Fitting a Helical Minibinder to Methylmalonyl-CoA Epimerase

This site on methylmalonyl-CoA epimerase from a Gemmatimonadota bacterium mixes greasy side chains with histidines and flexible, positively charged arginines. A binder has to cover the nonpolar surface without leaving the polar groups buried and unpartnered.

The target sequence is: MDHAAIAVRSFGQMVPLLEQLSGSKATRPERVERQGVEVCFVGNVELIRPLSEDNGVARFIDRRGPGLHHIAYRVPDVAHAMETLAALGYRFTSEEPMAGAGGHRIAFMHPRSTGGVLVELVEQA

The starting binder, with 91 residues and three helices, is: SYEDTIRRFFRKFVDAAEDFLDALAKGEPSVEEVEDHYDDAYWYSFIFLKNASKLPELPEEIERQMERIKRTFRRLDRLLDEYLEAVAAAQ

Computed backbone of the complex, before any changes:
């Protein structure tokens, strides 16, 4: 697993817990202005805090509560993983691997086929 | 291209938002159908924004698309809330 992203209204409770459980220190919170969020990592857990109410992560929390937003897994071959998972009945948001930032191939599994969780596949180059 | 991938997710978002509006316009809208289209619009918009945020500079078109997503969701949220309140009141 590359990372799991958890939507929260505050870092104050999750950061001390995750530091205690993982032994990793939290990163300095960083604003991601284009997404309107603040992000903090503890190990491979990404905590995402919305900076305003007019924001997708705030919208998620309002509709579903704070909690798991998405997970990302590294795979050696995204096209092969897509074929294998599609044969098992999982759905993707695209029919082909996509170009990601940095030239890596990516794909997103449709949350309706995973029980409500967005799953990102990232090709390990 | 990476920009083309980003723009395709904007189209998917627009299509899902239109499907949401169409579902609401039915004589007897299905809660499941309405919520499924809203969720699709949400996830496509999230994928769009996540990937657009990684561009070194935002093309003007993508910046306008980001603003359109905000405006669209203000409307979708209002309509969904009104619909769900009406469904709850009819119990």
């Amino acid at each position: 697993m590359d990372h799991a992203a958890i939507a929260v209204r505050s870092f104050g409770q999750m950061v001390p817990l995750l530091e205690q459980l993982s032994g990793s220190k939290a990163t300095r919170p960083e604003r991601v202005e284009r997404q309107g969020v603040e992000v903090c990592f503890v190990g491979n857990v990404e905590l995402i805090r919305p900076l305003s109410e007019d924001n997708g992560v705030a919208r998620f929390i309002d509709r579903r509560g704070p909690g798991l937003h998405h997970i990302a897994y590294r795979v050696p071959d995204v096209a092969h993983a897509m074929e294998t998972l599609a044969a098992l009945g999982y759905r993707f948001t695209s029919e082909e691997p996509m170009a990601g930032a940095g030239g890596h191939r990516i794909a997103f599994m449709h949350p309706r086929s995973t029980g409500g969780v967005l799953v990102e596949l990232v090709e390990q180059a | 291209s990476y920009e083309d991938t980003i723009r395709r997710f904007f189209r998917k978002f627009v299509d899902a938002a239109e499907d949401f509006l169409d579902a609401l316009a039915k004589g007897e809208p299905s809660v499941e159908e309405v919520e499924d289209h809203y969720d699709d619009a949400y996830w496509y918009s999230f994928i769009f924004l996540k990937n657009a945020s990684k561009l070194p500079e935002l093309p003007e078109e993508i910046e306008r698309q980001m603003e359109r997503i905000k405006r669209t969701f203000r409307r979708l949220d209002r309509l969904l809330d009104e619909y769900l309140e009406a469904v709850a009141a009819a119990q």

All structures and binding outcomes here are computational estimates, and none has been measured. Each variant is compared with the template, the best design so far. Mutations are always in the binder.

What happens with I47Y+L58W? I47 rests against the target's F108 and L118, and L58 against its R34. The modelled interface deteriorates sharply. Both new rings keep those partners, but binder F46 loses target L118 and other contacts slip, so the extra bulk may disturb the fit. The template stays.

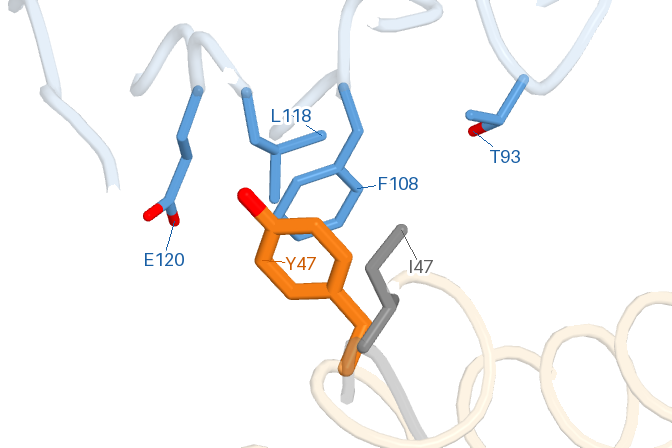
I47Y near target F108 and L118, with the old side chain gray, the new one orange and target residues blue. In every panel, a dashed line is a polar contact in that particular model; the text counts only contacts that most of the models share.

How does S53V+P56F fare? S53 hydrogen bonds to the target's R34 and Q35, and the backbone of P56 to R34. The variant is predicted to bind more weakly and is dropped. V53 adds contact with target V32, but these hydrogen bonds vanish and F56 hardly reaches R34. Added nonpolar surface seems a poor exchange here.

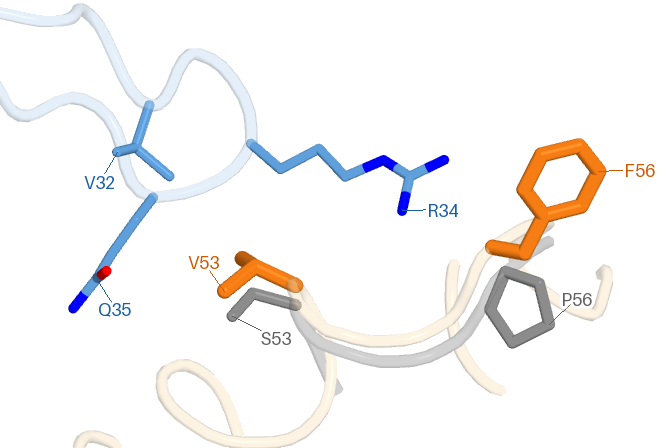
S53V+P56F beside target V32, R34 and Q35.

What does Y2L+F9Y do? In the first helix, Y2 lies on the target's G100 and A101, and F9 on its T93 and M98. The modelled interface improves, and this becomes the template. L2 keeps the same partners, while Y9 gives up M98 and hydrogen bonds to T93. Binder Y38 also gains a bond to target R63. A ring with a hydroxyl plausibly suits the threonine, though neither mutation is tested alone.

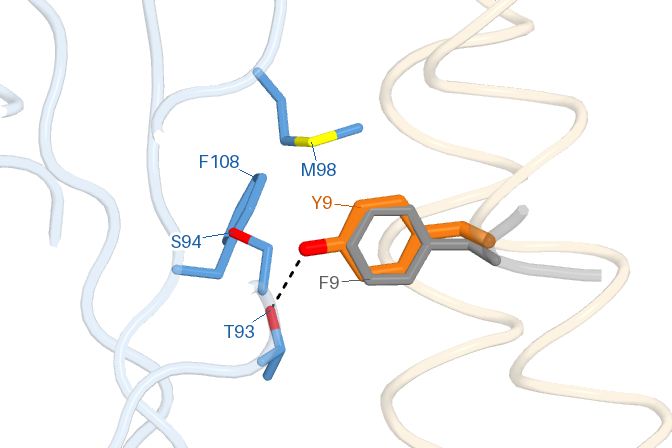
F9Y with target T93, S94, M98 and F108.

What comes of D40A+L58D? D40 hydrogen bonds to the target's H110 and forms a salt bridge with its R112, while L58 leans on its R34. The pair is predicted to impair binding severely and is discarded. Neither replacement holds a steady contact. Alanine cannot make the polar bonds, and aspartate finds no lasting partner despite the nearby arginine, so either loss could matter.

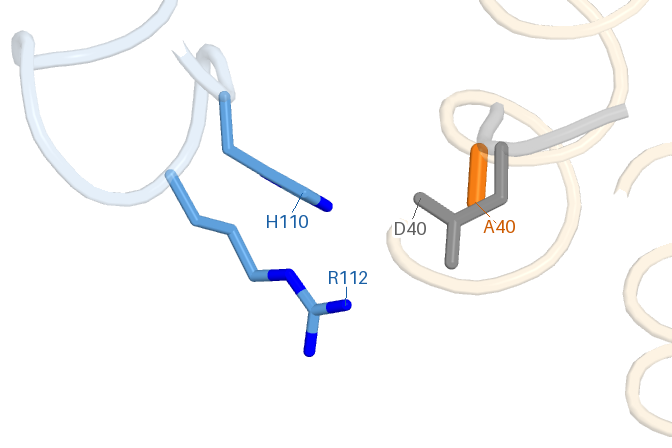
D40A beside target H110 and R112.

What about A52L+P56A? The backbone of A52 bonds to the target's R34, which P56 only grazes in this template. Predicted binding weakens, so the template stands. L52 keeps the bond and adds side-chain contact, while A56 remains marginal. These local contacts do not explain the decline, though binder Y38, D77 and L80 all lose target R63.

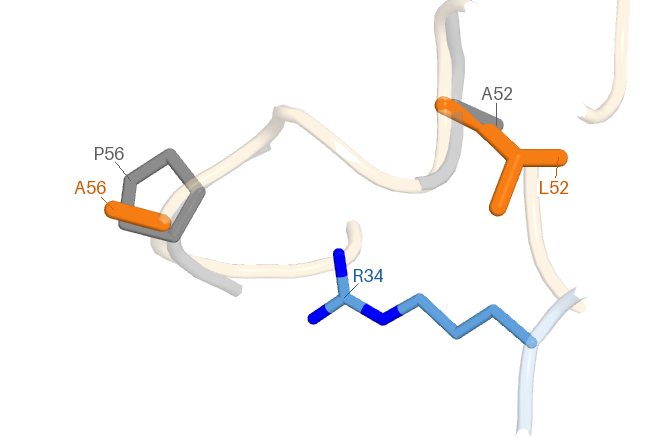
A52L+P56A around target R34.

How does the interface respond to R8T+F46W? R8 pairs with the target's E96 and touches its M98, while F46 sits against its H69, H70 and L118. The modelled interface holds about level, and the template is kept. T8 retains only M98. W46 keeps the histidines and trades L118 for Q35 and I48, suggesting room for a larger ring.

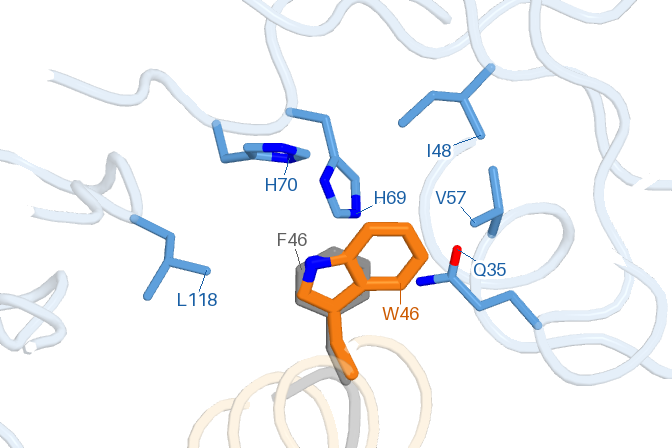
F46W among target Q35, I48, H69, H70 and L118.

Where does Y9I+E57G lead? Y9 touches and hydrogen bonds to the target's T93, and E57 brushes its R34. This variant is predicted to bind far more weakly and is set aside. I9 loses T93 and scarcely meets M98, probably for want of the ring's reach and hydroxyl. G57 still brushes R34, but glycine may also loosen the loop.

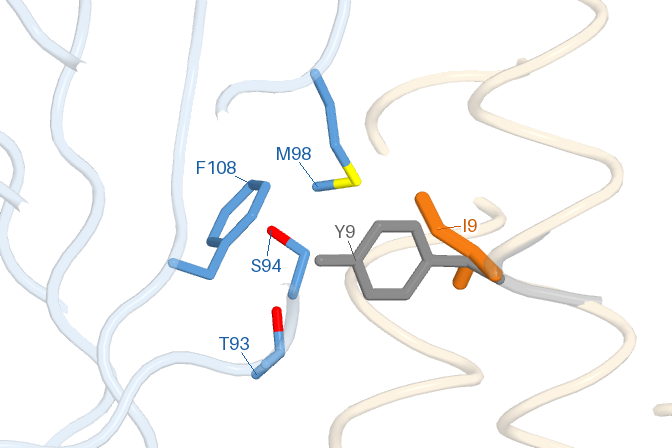
Y9I with target T93, S94, M98 and F108.

What is the effect of F46L+R74E? F46 contacts the target's H69, H70 and L118, and R74 forms a salt bridge with its D54. The modelled interface deteriorates greatly, leaving the template in place. L46 no longer reaches H70, and E74 has no steady partner. Both the missing ring and a negative charge near D54 are plausible causes.

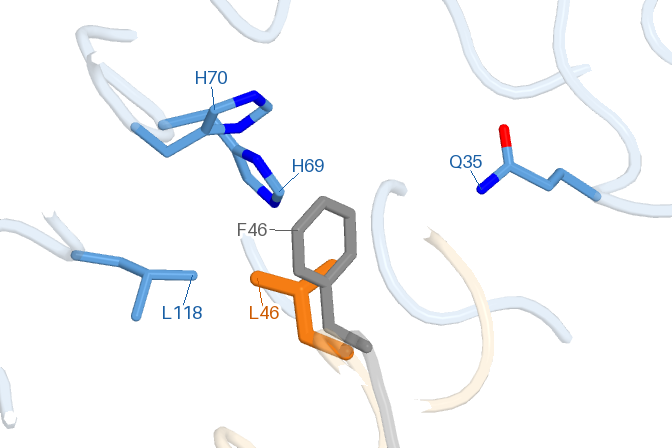
F46L near target Q35, H69, H70 and L118.

How does K12Q+K70M compare? K12 hydrogen bonds to the backbone of the target's T93, and K70 only skims its D54. The pair is predicted to impair binding and is not kept. Q12 preserves the bond and M70 still skims D54, so the contacts offer no explanation. The removal of positive charge may play a part.

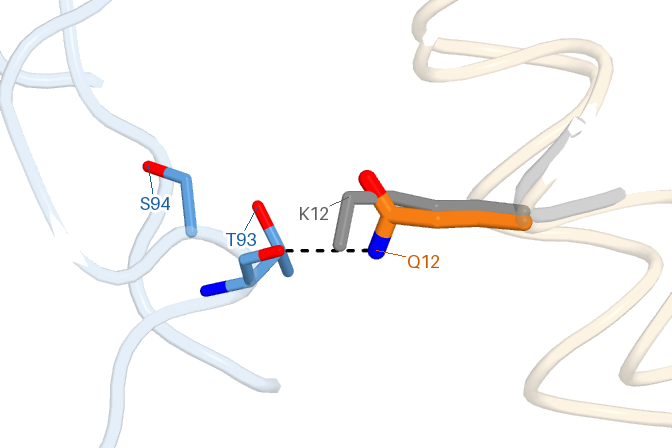
K12Q beside target T93 and S94.

What follows from D36P+P56Q? D36 touches the target's R112 and forms a salt bridge with it, while P56 lies just at the edge of its R34. Predicted binding is essentially unchanged, and so is the template. P36 bonds to R112 through its backbone, and Q56 stays peripheral. This salt bridge appears dispensable, perhaps because binder D40 also pairs with R112.

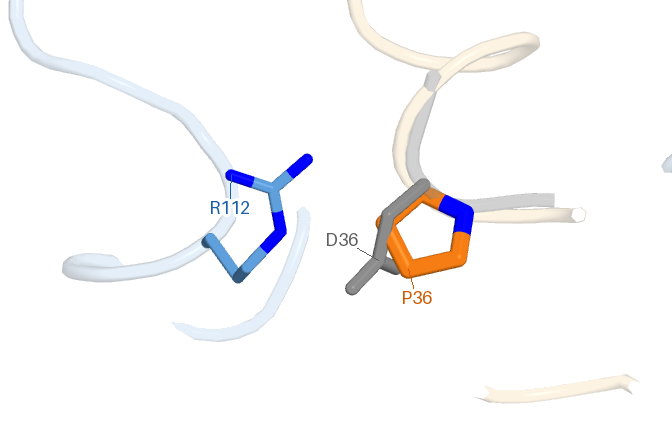
D36P beside target R112.

What happens with Y9S+W43Y? Y9 bonds to the target's T93, and W43 nestles among its F60, H69, P111 and L118. Binding is predicted to be much weaker, and the variant is dropped. S9 makes no steady contact, so a hydroxyl on a short side chain seems insufficient. Y43 gains a hydrogen bond to target R64 but loses F60 and H69, apparently covering less of the hollow.

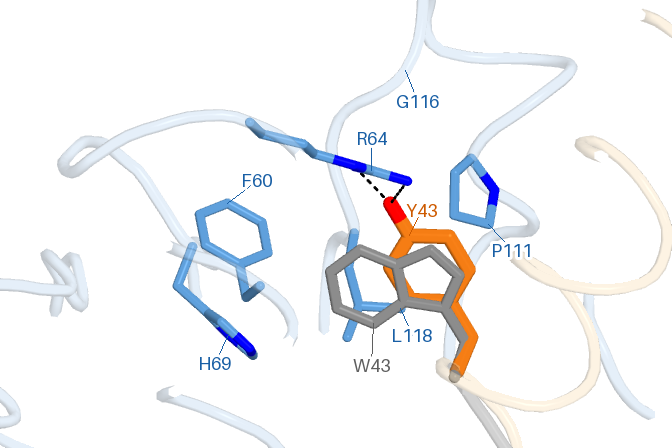
W43Y among target F60, R64, H69, P111 and L118.

How does K12E+I47S turn out? K12 donates a hydrogen bond to the target's T93 backbone, and I47 covers its F108 and L118. The modelled interface suffers a large decline, so neither mutation is kept. E12, unable to donate that bond, loses steady contact. S47 hardly reaches F108, probably leaving a greasy patch poorly covered.

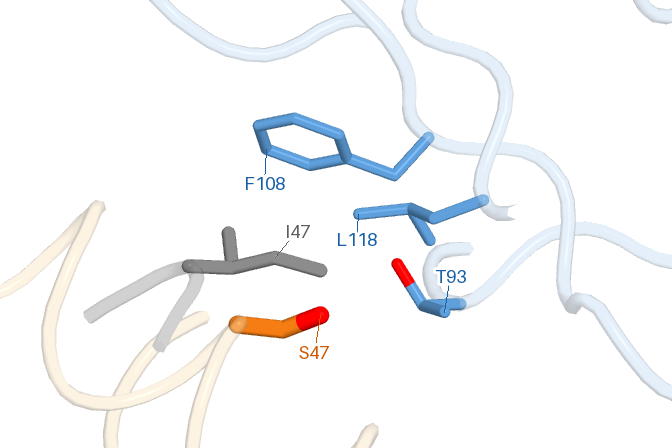
I47S with target T93, F108 and L118.

What does L2I+Y9R bring? L2 rests on the target's G100 and A101, and Y9 on its T93. The variant is predicted to bind much more weakly and is discarded. I2 keeps its partners. R9 touches M98 and bonds to the T93 backbone, while binder K12 loses its bond there and binder R8 loses M98. Arginine may be competing with its positively charged neighbours.

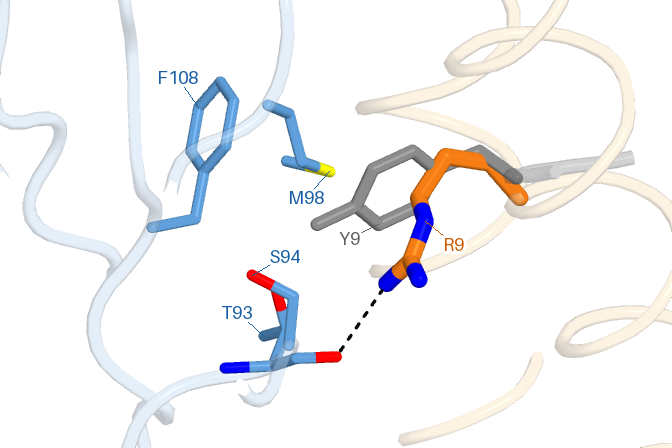
Y9R with target T93, S94, M98 and F108.

What about D40L+F46Y? D40 engages the target's H110 and R112, and F46 its H69, H70 and L118. The modelled interface deteriorates, and the template remains. L40 touches H110 but forfeits the polar bonds, while Y46 gains a hydrogen bond to Q35 and loses L118. Since tryptophan at 46 also loses L118 with no net predicted cost, the missing aspartate is the likelier cause.

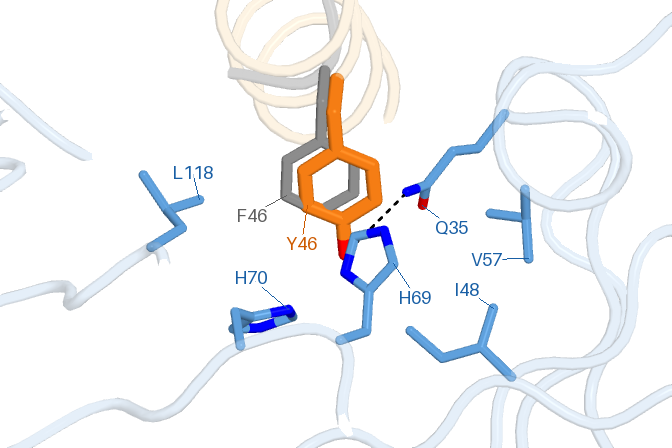
F46Y among target Q35, H69, H70 and L118.

How does W43K+R74H fare? W43 lies against the target's F60, H69, P111 and L118, and R74 pairs with its D54. The mutations are predicted to impair binding heavily and are left behind. K43 keeps only P111 and adds a bond to the G116 backbone, while H74 hydrogen bonds to D54. Binder D40 also loses target H110. A thin, charged chain probably cannot replace the broad indole ring.

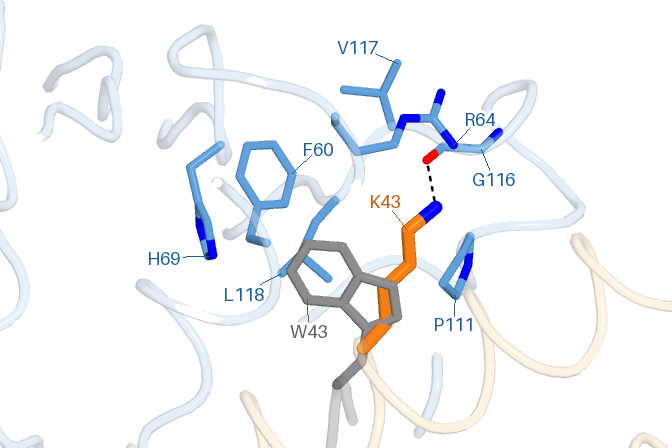
W43K among target F60, H69, P111, G116 and L118.

What is the effect of K50R+D77S? K50 touches the target's F108 and pairs with its E120, while D77 forms salt bridges with its R59 and R63. This variant is predicted to bind more tightly and becomes the template. R50 switches to target Q35 and a salt bridge with target E46, and S77 rests against R59. Binder E35 and D39 now pair with R63, and binder F46 gains target V57, although binder R74 loses its salt bridge. The benefit may come from this rearrangement of charge pairs and cannot be assigned to either mutation.

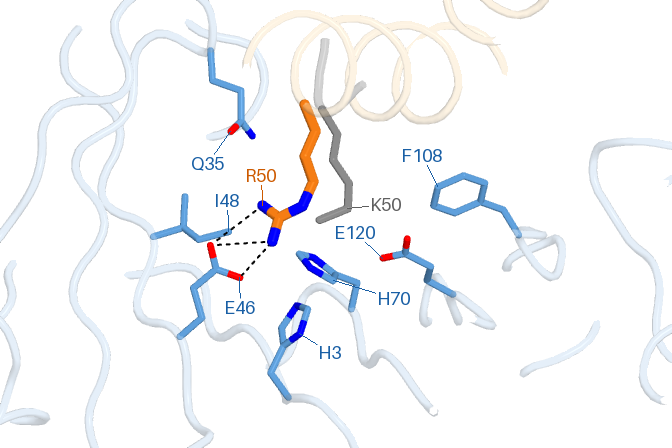
K50R with target Q35, E46, F108 and E120.

What does F46W+L55K do? F46 now touches the target's V57, H69, H70 and L118, and the backbone of L55 bonds to its R34. The modelled interface shows no real change, so the template is retained. W46 again exchanges L118 for Q35 and I48, apparently an even trade. K55 keeps the bond, which does not use the side chain.

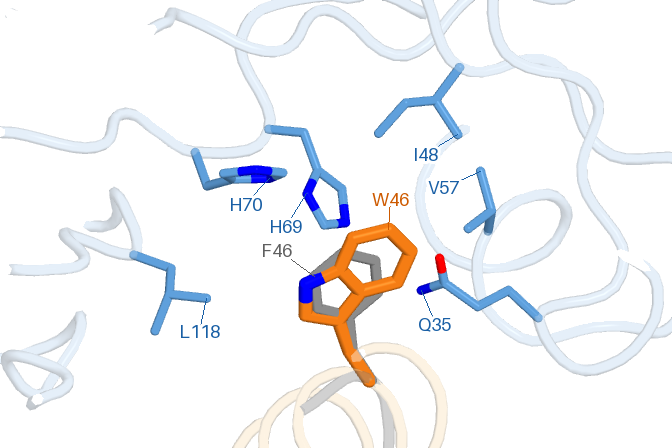
F46W among target Q35, I48, V57, H69, H70 and L118.

The best design overall carries Y2L+F9Y+K50R+D77S. It has a confidently modelled interface and is predicted to bind more tightly than the starting binder.

Its sequence is: SLEDTIRRYFRKFVDAAEDFLDALAKGEPSVEEVEDHYDDAYWYSFIFLRNASKLPELPEEIERQMERIKRTFRRLSRLLDEYLEAVAAAQ

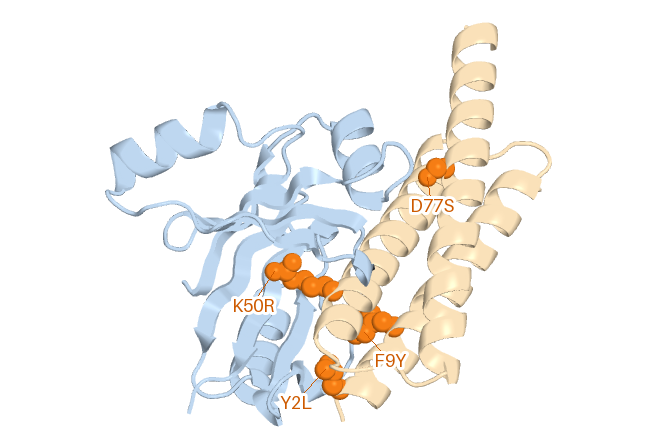
The whole final complex, with the target pale blue, the binder pale orange and side chains that differ from the start as orange spheres.

What does this target want from a binder? Because the mutations come in pairs, preferences at single positions are inferences. The predictions favor a nonpolar centre on the second helix: tryptophan at 43 against target F60, H69, P111 and L118, phenylalanine or tryptophan at 46 against the histidines, and isoleucine at 47 over F108 and L118. On the first helix, they favor tyrosine at 9 and lysine at 12, both bonding to target T93, alongside leucine at 2.

Around that centre, the predictions favor aspartate at 40 for target H110 and R112, acids at 35 and 39 for target R63, and arginine at 50 together with serine at 77. Backbone hydrogen bonds hold target R34, with leucine at 58 beside it, while binder positions 36, 55 and 56 tolerate some change.

The changes to avoid, judging by the predictions, are smaller side chains at 43 or 46, a much larger or smaller one at 47, a nonaromatic residue at 9, a nonpolar one at 40, an acid at 12 or 74, and added nonpolar bulk at 52, 53 or 58.